The binder covered a surface of ferrous iron transport protein A made up of an exposed strand edge, the helices beside it and a neighbouring loop. All structures and binding effects described here were predicted by computation, and none was measured experimentally.

The target sequence was: MPRFGLALTLSPLKKANSIRAKAPEACCPEAATCPLSTVAAGTVVCIKQLIAQPDVVDRLREMGLGEQQRVRLVSRHPSLICQVCNARVALSEELAESILVEPIAC

The starting design, a 75-residue minibinder, was: GRLLRYRKRYPKAPSEPGEILLLLKFIEETIQKIIDGELFPSVNPKNGLWIAVLHDTEDPNEYEIKFWYFPKPPQ

Predicted starting complex, target first:
């Protein structure tokens, strides 16, 4: 009984494709970026891009919201609040729209 | 951008449940007072970009909010 035939023959790519089709229609699919303002509470994301004026970008990086930073969305209402390391960070909705993120696969 | 710093003592009872909910309420109330011009009357951040960070201080009954504010240019 070939063990490797089972893993290869059952086509993990086919199952992966089926699983991807069943994935929720979240605003931030696993392979795409979306604004932080659209992330559901409880979701952990990674910052991929900051689209804002340079002084705003510099400040975001200083506050811990730089590229590659892991961020957890804590609350969307009444204000967008997230956890970054040991800090709580609240953002205006328009600023959160300028922060592009993607879900963390781990 | 413009930096505002605000510190407030927040009395905590030992073993108080829902501490995260209380911190969120504290943050929201403080941000609303800043937006309403109550804490800093010459600042009007509701039409601009802002970010606020809540930090613990060395005093377990004190929190600091650092609020950065970037007003929109006039049209």
């Amino acid at each position: 009984m070939p063990r490797f035939g089972l893993a290869l023959t059952l086509s993990p790519l086919k199952k992966a494709n089926s699983i991807r089709a069943k994935a929720p229609e979240a605003c931030c699919p696993e392979a795409a970026t979306c604004p932080l303002s659209t992330v559901a509470a409880g979701t952990v994301v990674c910052i991929k891009q900051l689209i804002a004026q340079p002084d705003v970008v510099d400040r975001l990086r200083e506050m811990g919201l730089g590229e590659q930073q892991r961020v957890r969305l804590v609350s969307r209402h009444p204000s967008l609040i997230c956890q970054v390391c040991n800090a709580r960070v609240a953002l205006s909705e328009e600023l959160a729209e300028s922060i592009l993120v993607e879900p963390i696969a781990c | 951008g413009r930096l505002l710093r605000y510190r407030k003592r927040y009395p905590k009872a030992p073993s108080e449940p829902g501490e995260i909910l209380l911190l969120l309420k504290f943050i929201e109330e403080t941000i609303q007072k800043i937006i309403d011009g109550e804490l800093f009357p010459s600042v009007n951040p509701k039409n601009g970009l802002w970010i606020a960070v809540l930090h613990d201080t060395e005093d377990p009954n004190e929190y600091e909010i650092k609020f950065w504010y970037f007003p929109k240019p006039p049209q």

In the starting model, binder residues Trp50, Ala52 and Leu54, on the second strand, made backbone hydrogen bonds with target Ser92, Ala90 and Arg88. The binder's first helix lay against target Val74, Pro78 and Ile81, and its third strand against target Val56, Arg59 and Met63. Every mutation was made in the binder, and each variant was compared with the best design so far.

The first variant, with phenylalanine in place of both Leu23 and Leu54, was predicted to be strongly beneficial. On the helix, Leu23 had lacked a stable contact, whereas Phe23 rested against target Arg88. Phe54 kept the backbone bond to that arginine but lost the leucine's packing. An aromatic face suits arginine's flat guanidinium group, which may explain the gain, although neither mutation was tested alone. Both were carried forward.

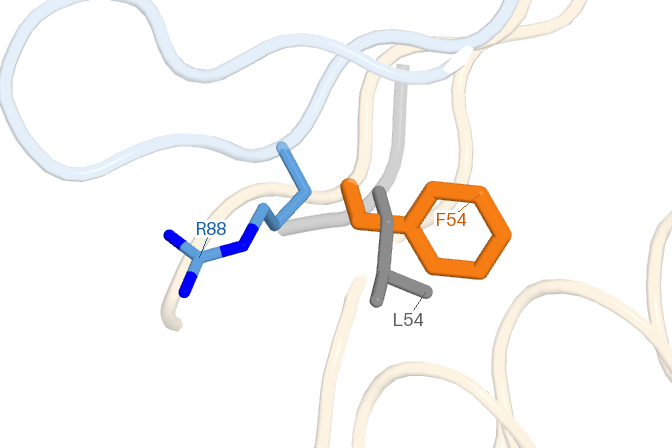
Phenylalanine in place of Leu54 beside target Arg88, with the old side chain gray, the new one orange and the target blue. Here and below, any dashes link polar atoms that lie close in one sampled model; the description keeps to bonds found in a majority of the models.

Phenylalanine in place of Leu24 with aspartate in place of Ile51 was inferior by the score. Ile51 had sat among target Met63, Leu65, Val89, Leu91 and Leu95; aspartate kept only the methionine and formed a salt bridge with target Arg59. The binder shifted, and position 24 exchanged target Val74 and Ile81 for Arg88. The new charge pair probably could not repay the lost hydrophobic packing.

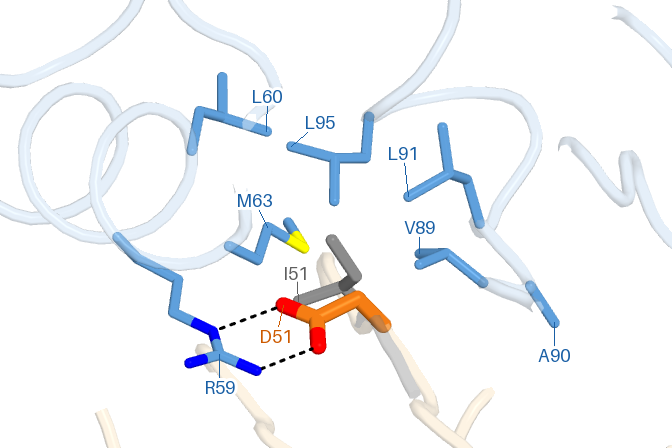
Aspartate in place of Ile51, with target Arg59, Met63, Val89, Leu91 and Leu95.

Arginine in place of Ile51, leucine in place of Ala52 and tryptophan in place of Phe54 were together predicted to be strongly deleterious. All lay on the pairing strand, and the binder could no longer be placed reliably. A charge in the hydrophobic site of Ile51 was one plausible cause.

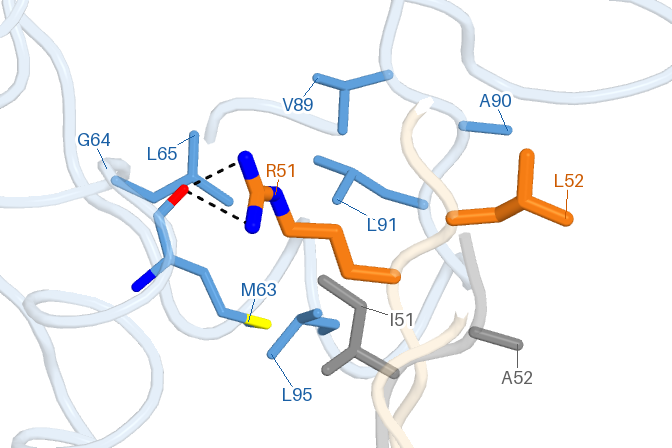
Arginine in place of Ile51 and leucine in place of Ala52, near target Met63, Ala90 and Leu91.

A variant with arginine in place of Leu24, threonine in place of Trp50 and tyrosine in place of Phe70 was far inferior by the score. Its binding mode was uncertain. Trp50 had lain across target Ala90, Leu91 and Ser92, a stretch that threonine was presumably too small to cover.

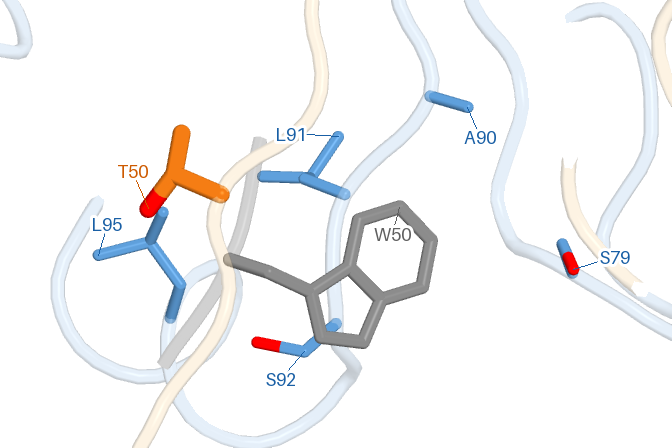
Threonine in place of Trp50, overlaid on the earlier pose, with target Ser79, Ala90, Leu91 and Ser92.

Combining valine in place of Ile20, phenylalanine in place of Leu49 and lysine in place of Trp50 was predicted to be highly deleterious. No dependable complex emerged. Ile20 had only grazed target Arg88, so exchanging the broad ring of Trp50 for a flexible, charged chain seemed a likelier cause.

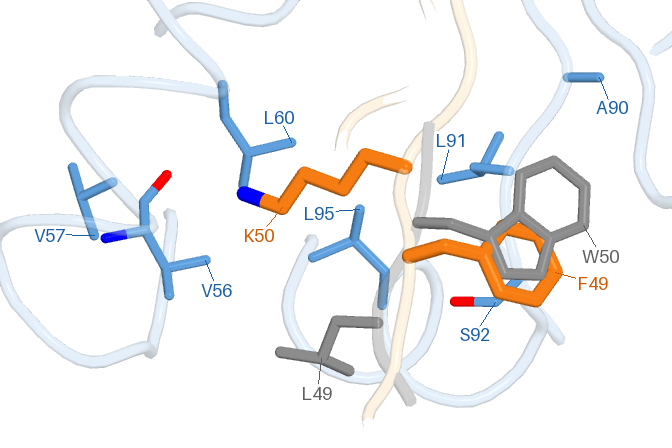
Lysine in place of Trp50 and phenylalanine in place of Leu49, overlaid on the earlier pose, with target Val56, Ser92 and Leu95.

With alanine in place of Trp50, glutamate in place of His55 and tyrosine in place of Trp68, the design was far inferior by the score. Its position on the target was unresolved. Alanine can make the same backbone bonds as tryptophan, which suggested that the ring itself mattered, although changing Trp68, which had met target Val56 and Arg59, may have contributed.

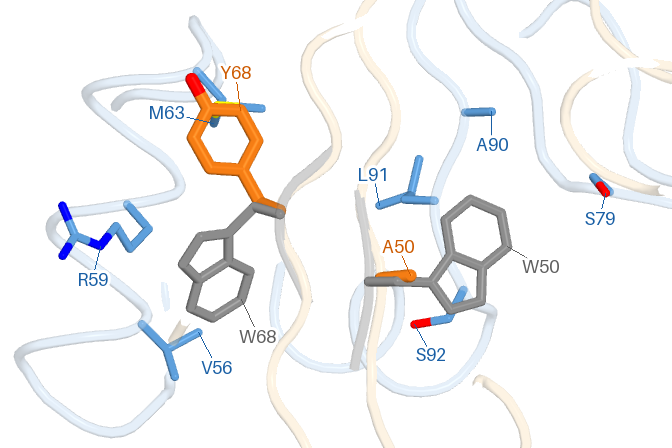
Alanine in place of Trp50 and tyrosine in place of Trp68, overlaid on the earlier pose, with target Val56, Arg59 and Ser92.

Methionine in place of Ile31, asparagine in place of Ile51 and asparagine in place of Asp56 were predicted to be strongly deleterious as a set. Met31 settled against target Ala90, and position 56 made no lasting contact before or after. Asn51 retained target Met63 and Leu95 but lost Leu65, Val89 and Leu91, suggesting that even an uncharged polar group suited this patch poorly.

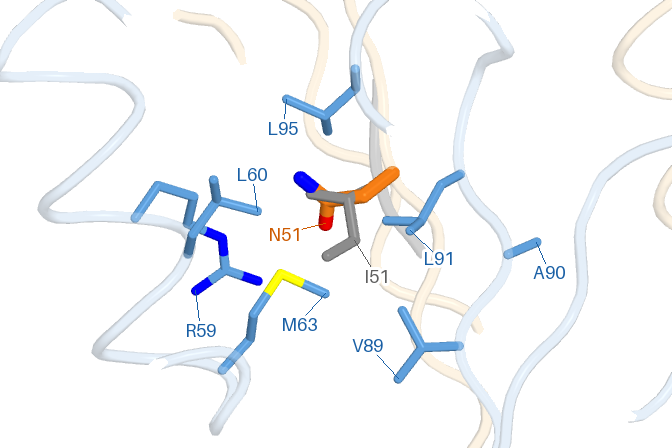
Asparagine in place of Ile51, among target Met63, Val89, Leu91 and Leu95.

The variant carrying valine in place of Ile27 and serine in place of Leu49 was inferior by the score. Ser49 still met target Glu94 and Leu95, but the shorter Val27 lost target Ile81 and Arg88 and scarcely reached Ala90. Looser packing under the helix was a reasonable explanation.

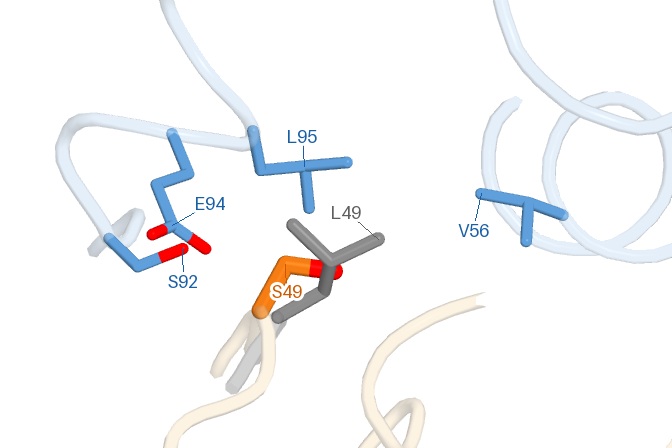
Serine in place of Leu49, beside target Ser92, Glu94 and Leu95.

Phenylalanine in place of Leu49, tryptophan in place of Phe54 and tyrosine in place of Asp56 were predicted to be neutral together and were not retained. Phe49 added a contact with target Val56, while Tyr56 found no stable partner. Trp54 spread over target Ile81 and Arg88 to Ala90, but target Arg88 lost its backbone bond to this position and its contact with binder Phe23. Gains and losses may have cancelled.

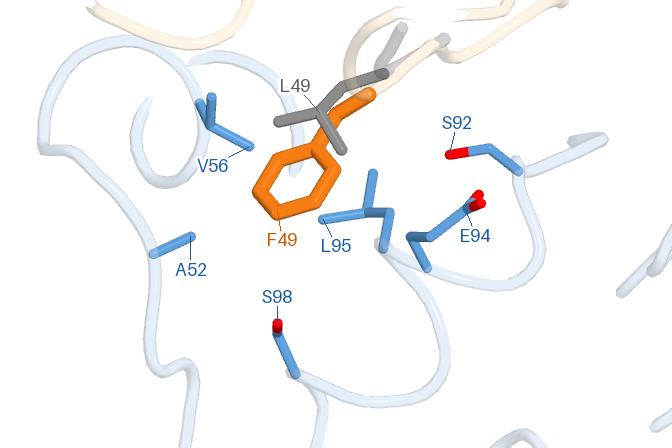
Phenylalanine in place of Leu49, with target Val56, Glu94 and Leu95.

Glutamate in place of Leu24, asparagine in place of Leu49 and glutamate in place of His55 gave a variant that was superior by the score. Glu24 traded packing against target Val74 and Ile81 for a salt bridge with Arg88. Asn49 left target Glu94, stayed against Leu95, and hydrogen bonded to Ser92 and the Leu95 backbone. Position 55 remained marginal. The binder shifted, taking its Phe23 off target Arg88 and bringing its Ile31 and Gln32 onto target Pro78, with Ile31 also reaching target Ile81. Well-matched polar partners and the reseated helix may both have helped. All three mutations were carried forward.

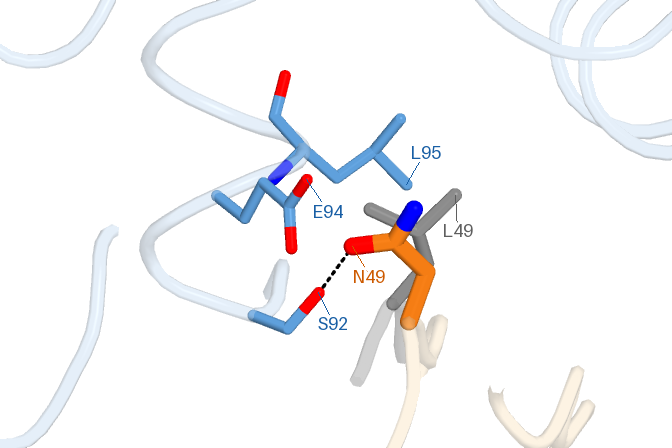
Asparagine in place of Leu49, with the old binder overlaid on the new pose, near target Ser92, Glu94 and Leu95.

Leucine in place of Ile35 with glutamate in place of Lys72 was predicted to be strongly deleterious. The loop residue Lys72 had formed a salt bridge with target Glu94, which a glutamate would tend to repel. The pose changed, and binder positions 31, 32 and 35 all left target Pro78. Either loss could have been responsible.

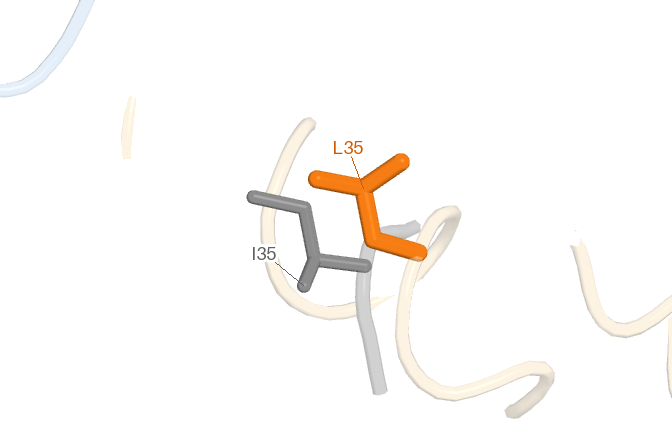
Leucine in place of Ile35, with the old binder overlaid on the new pose and no target residue near enough to draw.

Valine in place of Ala13, glutamate in place of Leu21 and alanine in place of Pro45 left the score essentially unchanged and were not kept. Only Ala13, in a loop, had held a contact, with target Pro12, and it appeared dispensable.

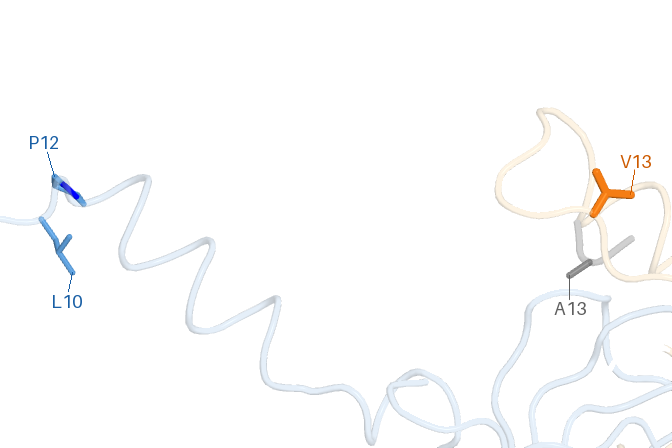
Valine in place of Ala13, near target Leu10 and Pro12.

A design with glutamate in place of Leu21, methionine in place of Phe54 and tyrosine in place of Trp68 was inferior by the score. Glu21 stayed clear of the target, and Tyr68 kept target Arg59 while adding Met63. As the binder moved, however, target Arg88 lost its backbone bond to position 54 and paired with binder Glu19 instead of Glu24. Disturbed strand pairing may have outweighed the new contacts.

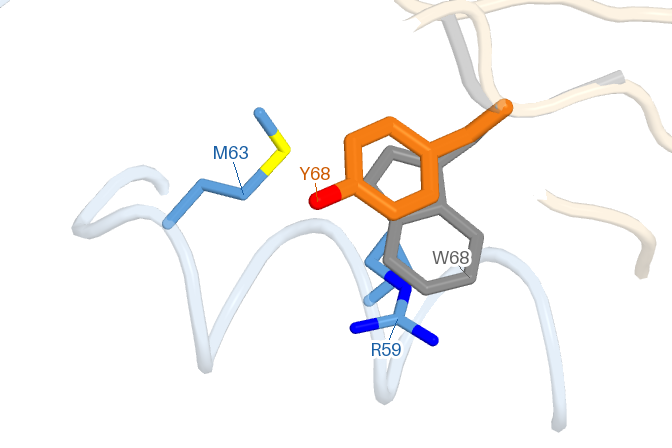
Tyrosine in place of Trp68, beside target Arg59 and Met63.

Arginine in place of both Ile35 and Glu55 was predicted to be deleterious. Arg35 remained against target Pro78 and added a hydrogen bond to its backbone, while Arg55 reached target Ala87. Yet binder Glu28, Ile31 and Gln32 all slid off that proline, a loss that the added bond apparently did not offset.

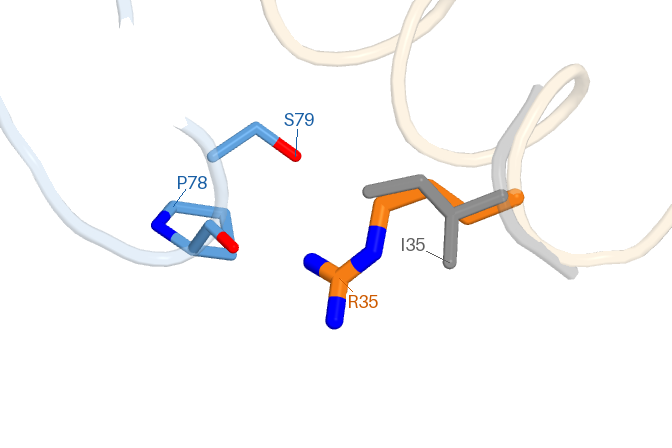
Arginine in place of Ile35, with target Pro78 and Ser79.

The pairing of leucine in place of Ala13 with threonine in place of Asn49 was predicted to be neutral and was not adopted. Leu13 lost target Pro12, and Thr49 stayed against target Leu95 without the asparagine's hydrogen bonds. Those bonds therefore seemed inessential.

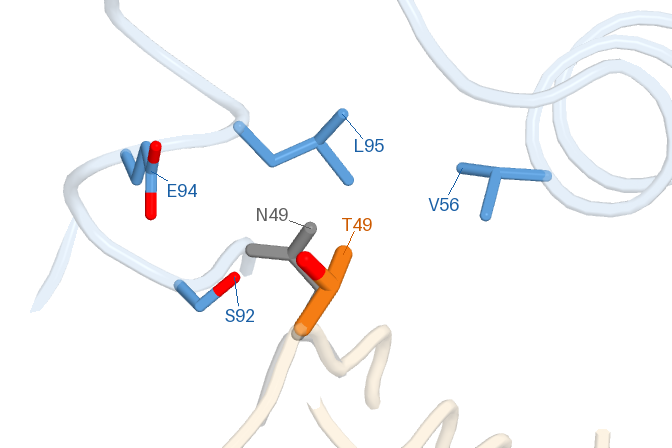
Threonine in place of Asn49, near target Ser92, Glu94 and Leu95.

With aspartate in place of Ala13 and alanine in place of Lys72, the variant was far inferior by the score. Contacts with target Pro12 and Glu94 disappeared, and a change of pose separated binder Glu24 from target Arg88. Since position 13 had tolerated other residues, the missing lysine was the likelier cause, though an effect of the aspartate's charge could not be excluded.

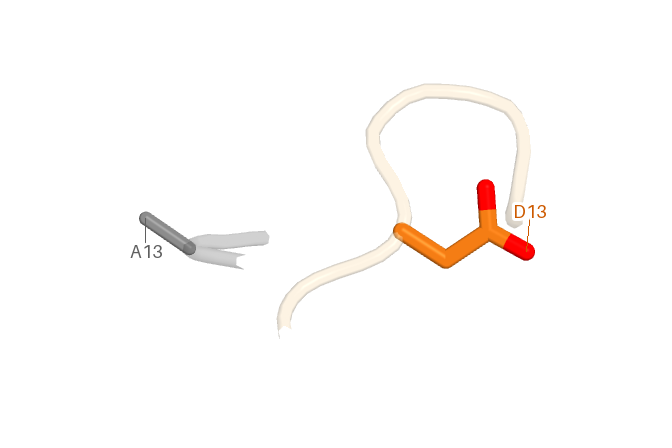
Aspartate in place of Ala13, with the old binder overlaid on the new pose and no target residue within drawing range.

Threonine in place of Ala13 and asparagine in place of Trp50 were jointly predicted to be highly deleterious. The model gave no trustworthy arrangement of the two chains. Trp50 had covered target Ser79 and Ala90 to Ser92, and a small amide probably could not replace that surface.

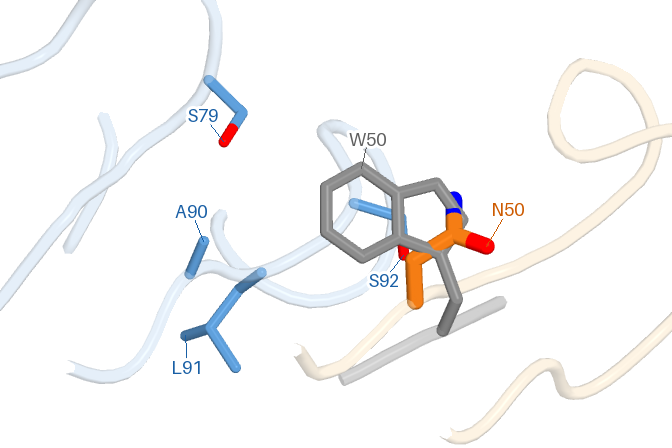
Asparagine in place of Trp50, overlaid on the earlier pose, with target Ser79, Ala90, Leu91 and Ser92.

Glutamate in place of Val53 with valine in place of Glu55 was predicted to be neutral, so the best design so far stood. Position 53 exchanged target Met63 and Val89 for Ala87, which Val55 only brushed. The contacts did not explain why this loss of hydrophobic packing was tolerated.

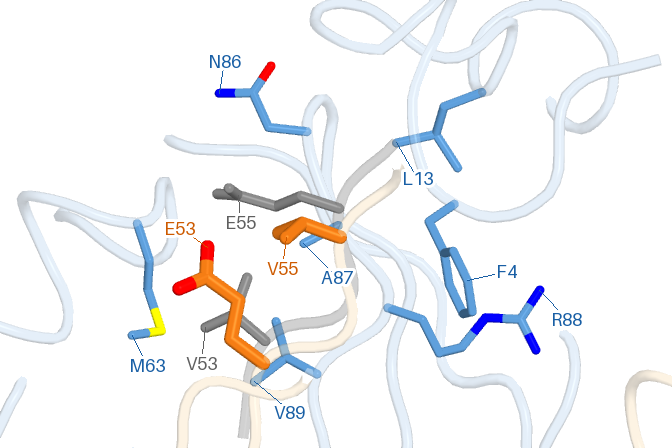
Glutamate in place of Val53 and valine in place of Glu55, with target Leu13, Met63, Ala87 and Val89.

Aspartate in place of Phe54 and tryptophan in place of Tyr63 produced a variant far inferior by the score. It could not be positioned with confidence. Phe54 had paired with the backbone of target Arg88, and Tyr63, on the third strand, had rested on target Pro12 and Leu13. Aspartate's low strand propensity or tryptophan's bulk could each have interfered.

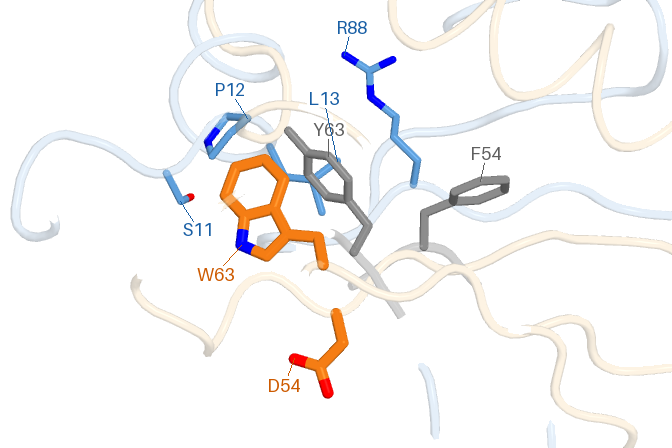
Aspartate in place of Phe54 and tryptophan in place of Tyr63, overlaid on the earlier pose, with target Pro12, Leu13 and Arg88.

The best design overall carried Phe23, Glu24, Asn49, Phe54 and Glu55. It was far superior to the start by the score, and its interface was predicted with confidence.

Its sequence was: GRLLRYRKRYPKAPSEPGEILLFEKFIEETIQKIIDGELFPSVNPKNGNWIAVFEDTEDPNEYEIKFWYFPKPPQ

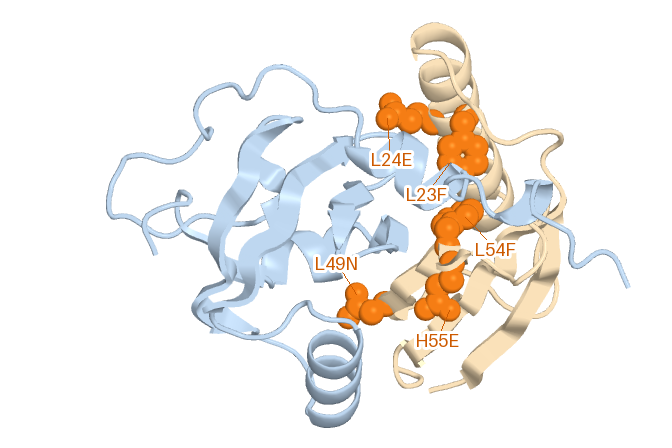
The final complex, with the target pale blue, the binder pale orange and side chains that differ from the start as orange spheres.

The predictions favored a binder strand paired with target Arg88, Ala90 and Ser92, bearing tryptophan at position 50 and a hydrophobic residue such as isoleucine at 51, facing target Met63, Leu91 and Leu95. They also favored complementary charges on either side, binder Lys72 against target Glu94 and binder Glu24 against target Arg88. In the preferred pose, the helix held Ile31 and its neighbours against target Pro78, while binder Phe23 lay on target Pro12, Leu13 and Ala16. An aromatic residue suited binder position 54, and positions 13, 49, 53 and 55 accepted some variety. Because mutations always came in groups, these assignments remained inferences. On that basis, the predictions argued against replacing Trp50, putting polar or charged residues at position 51, removing Lys72, placing aspartate at 54, or drawing the helix away from target Pro78.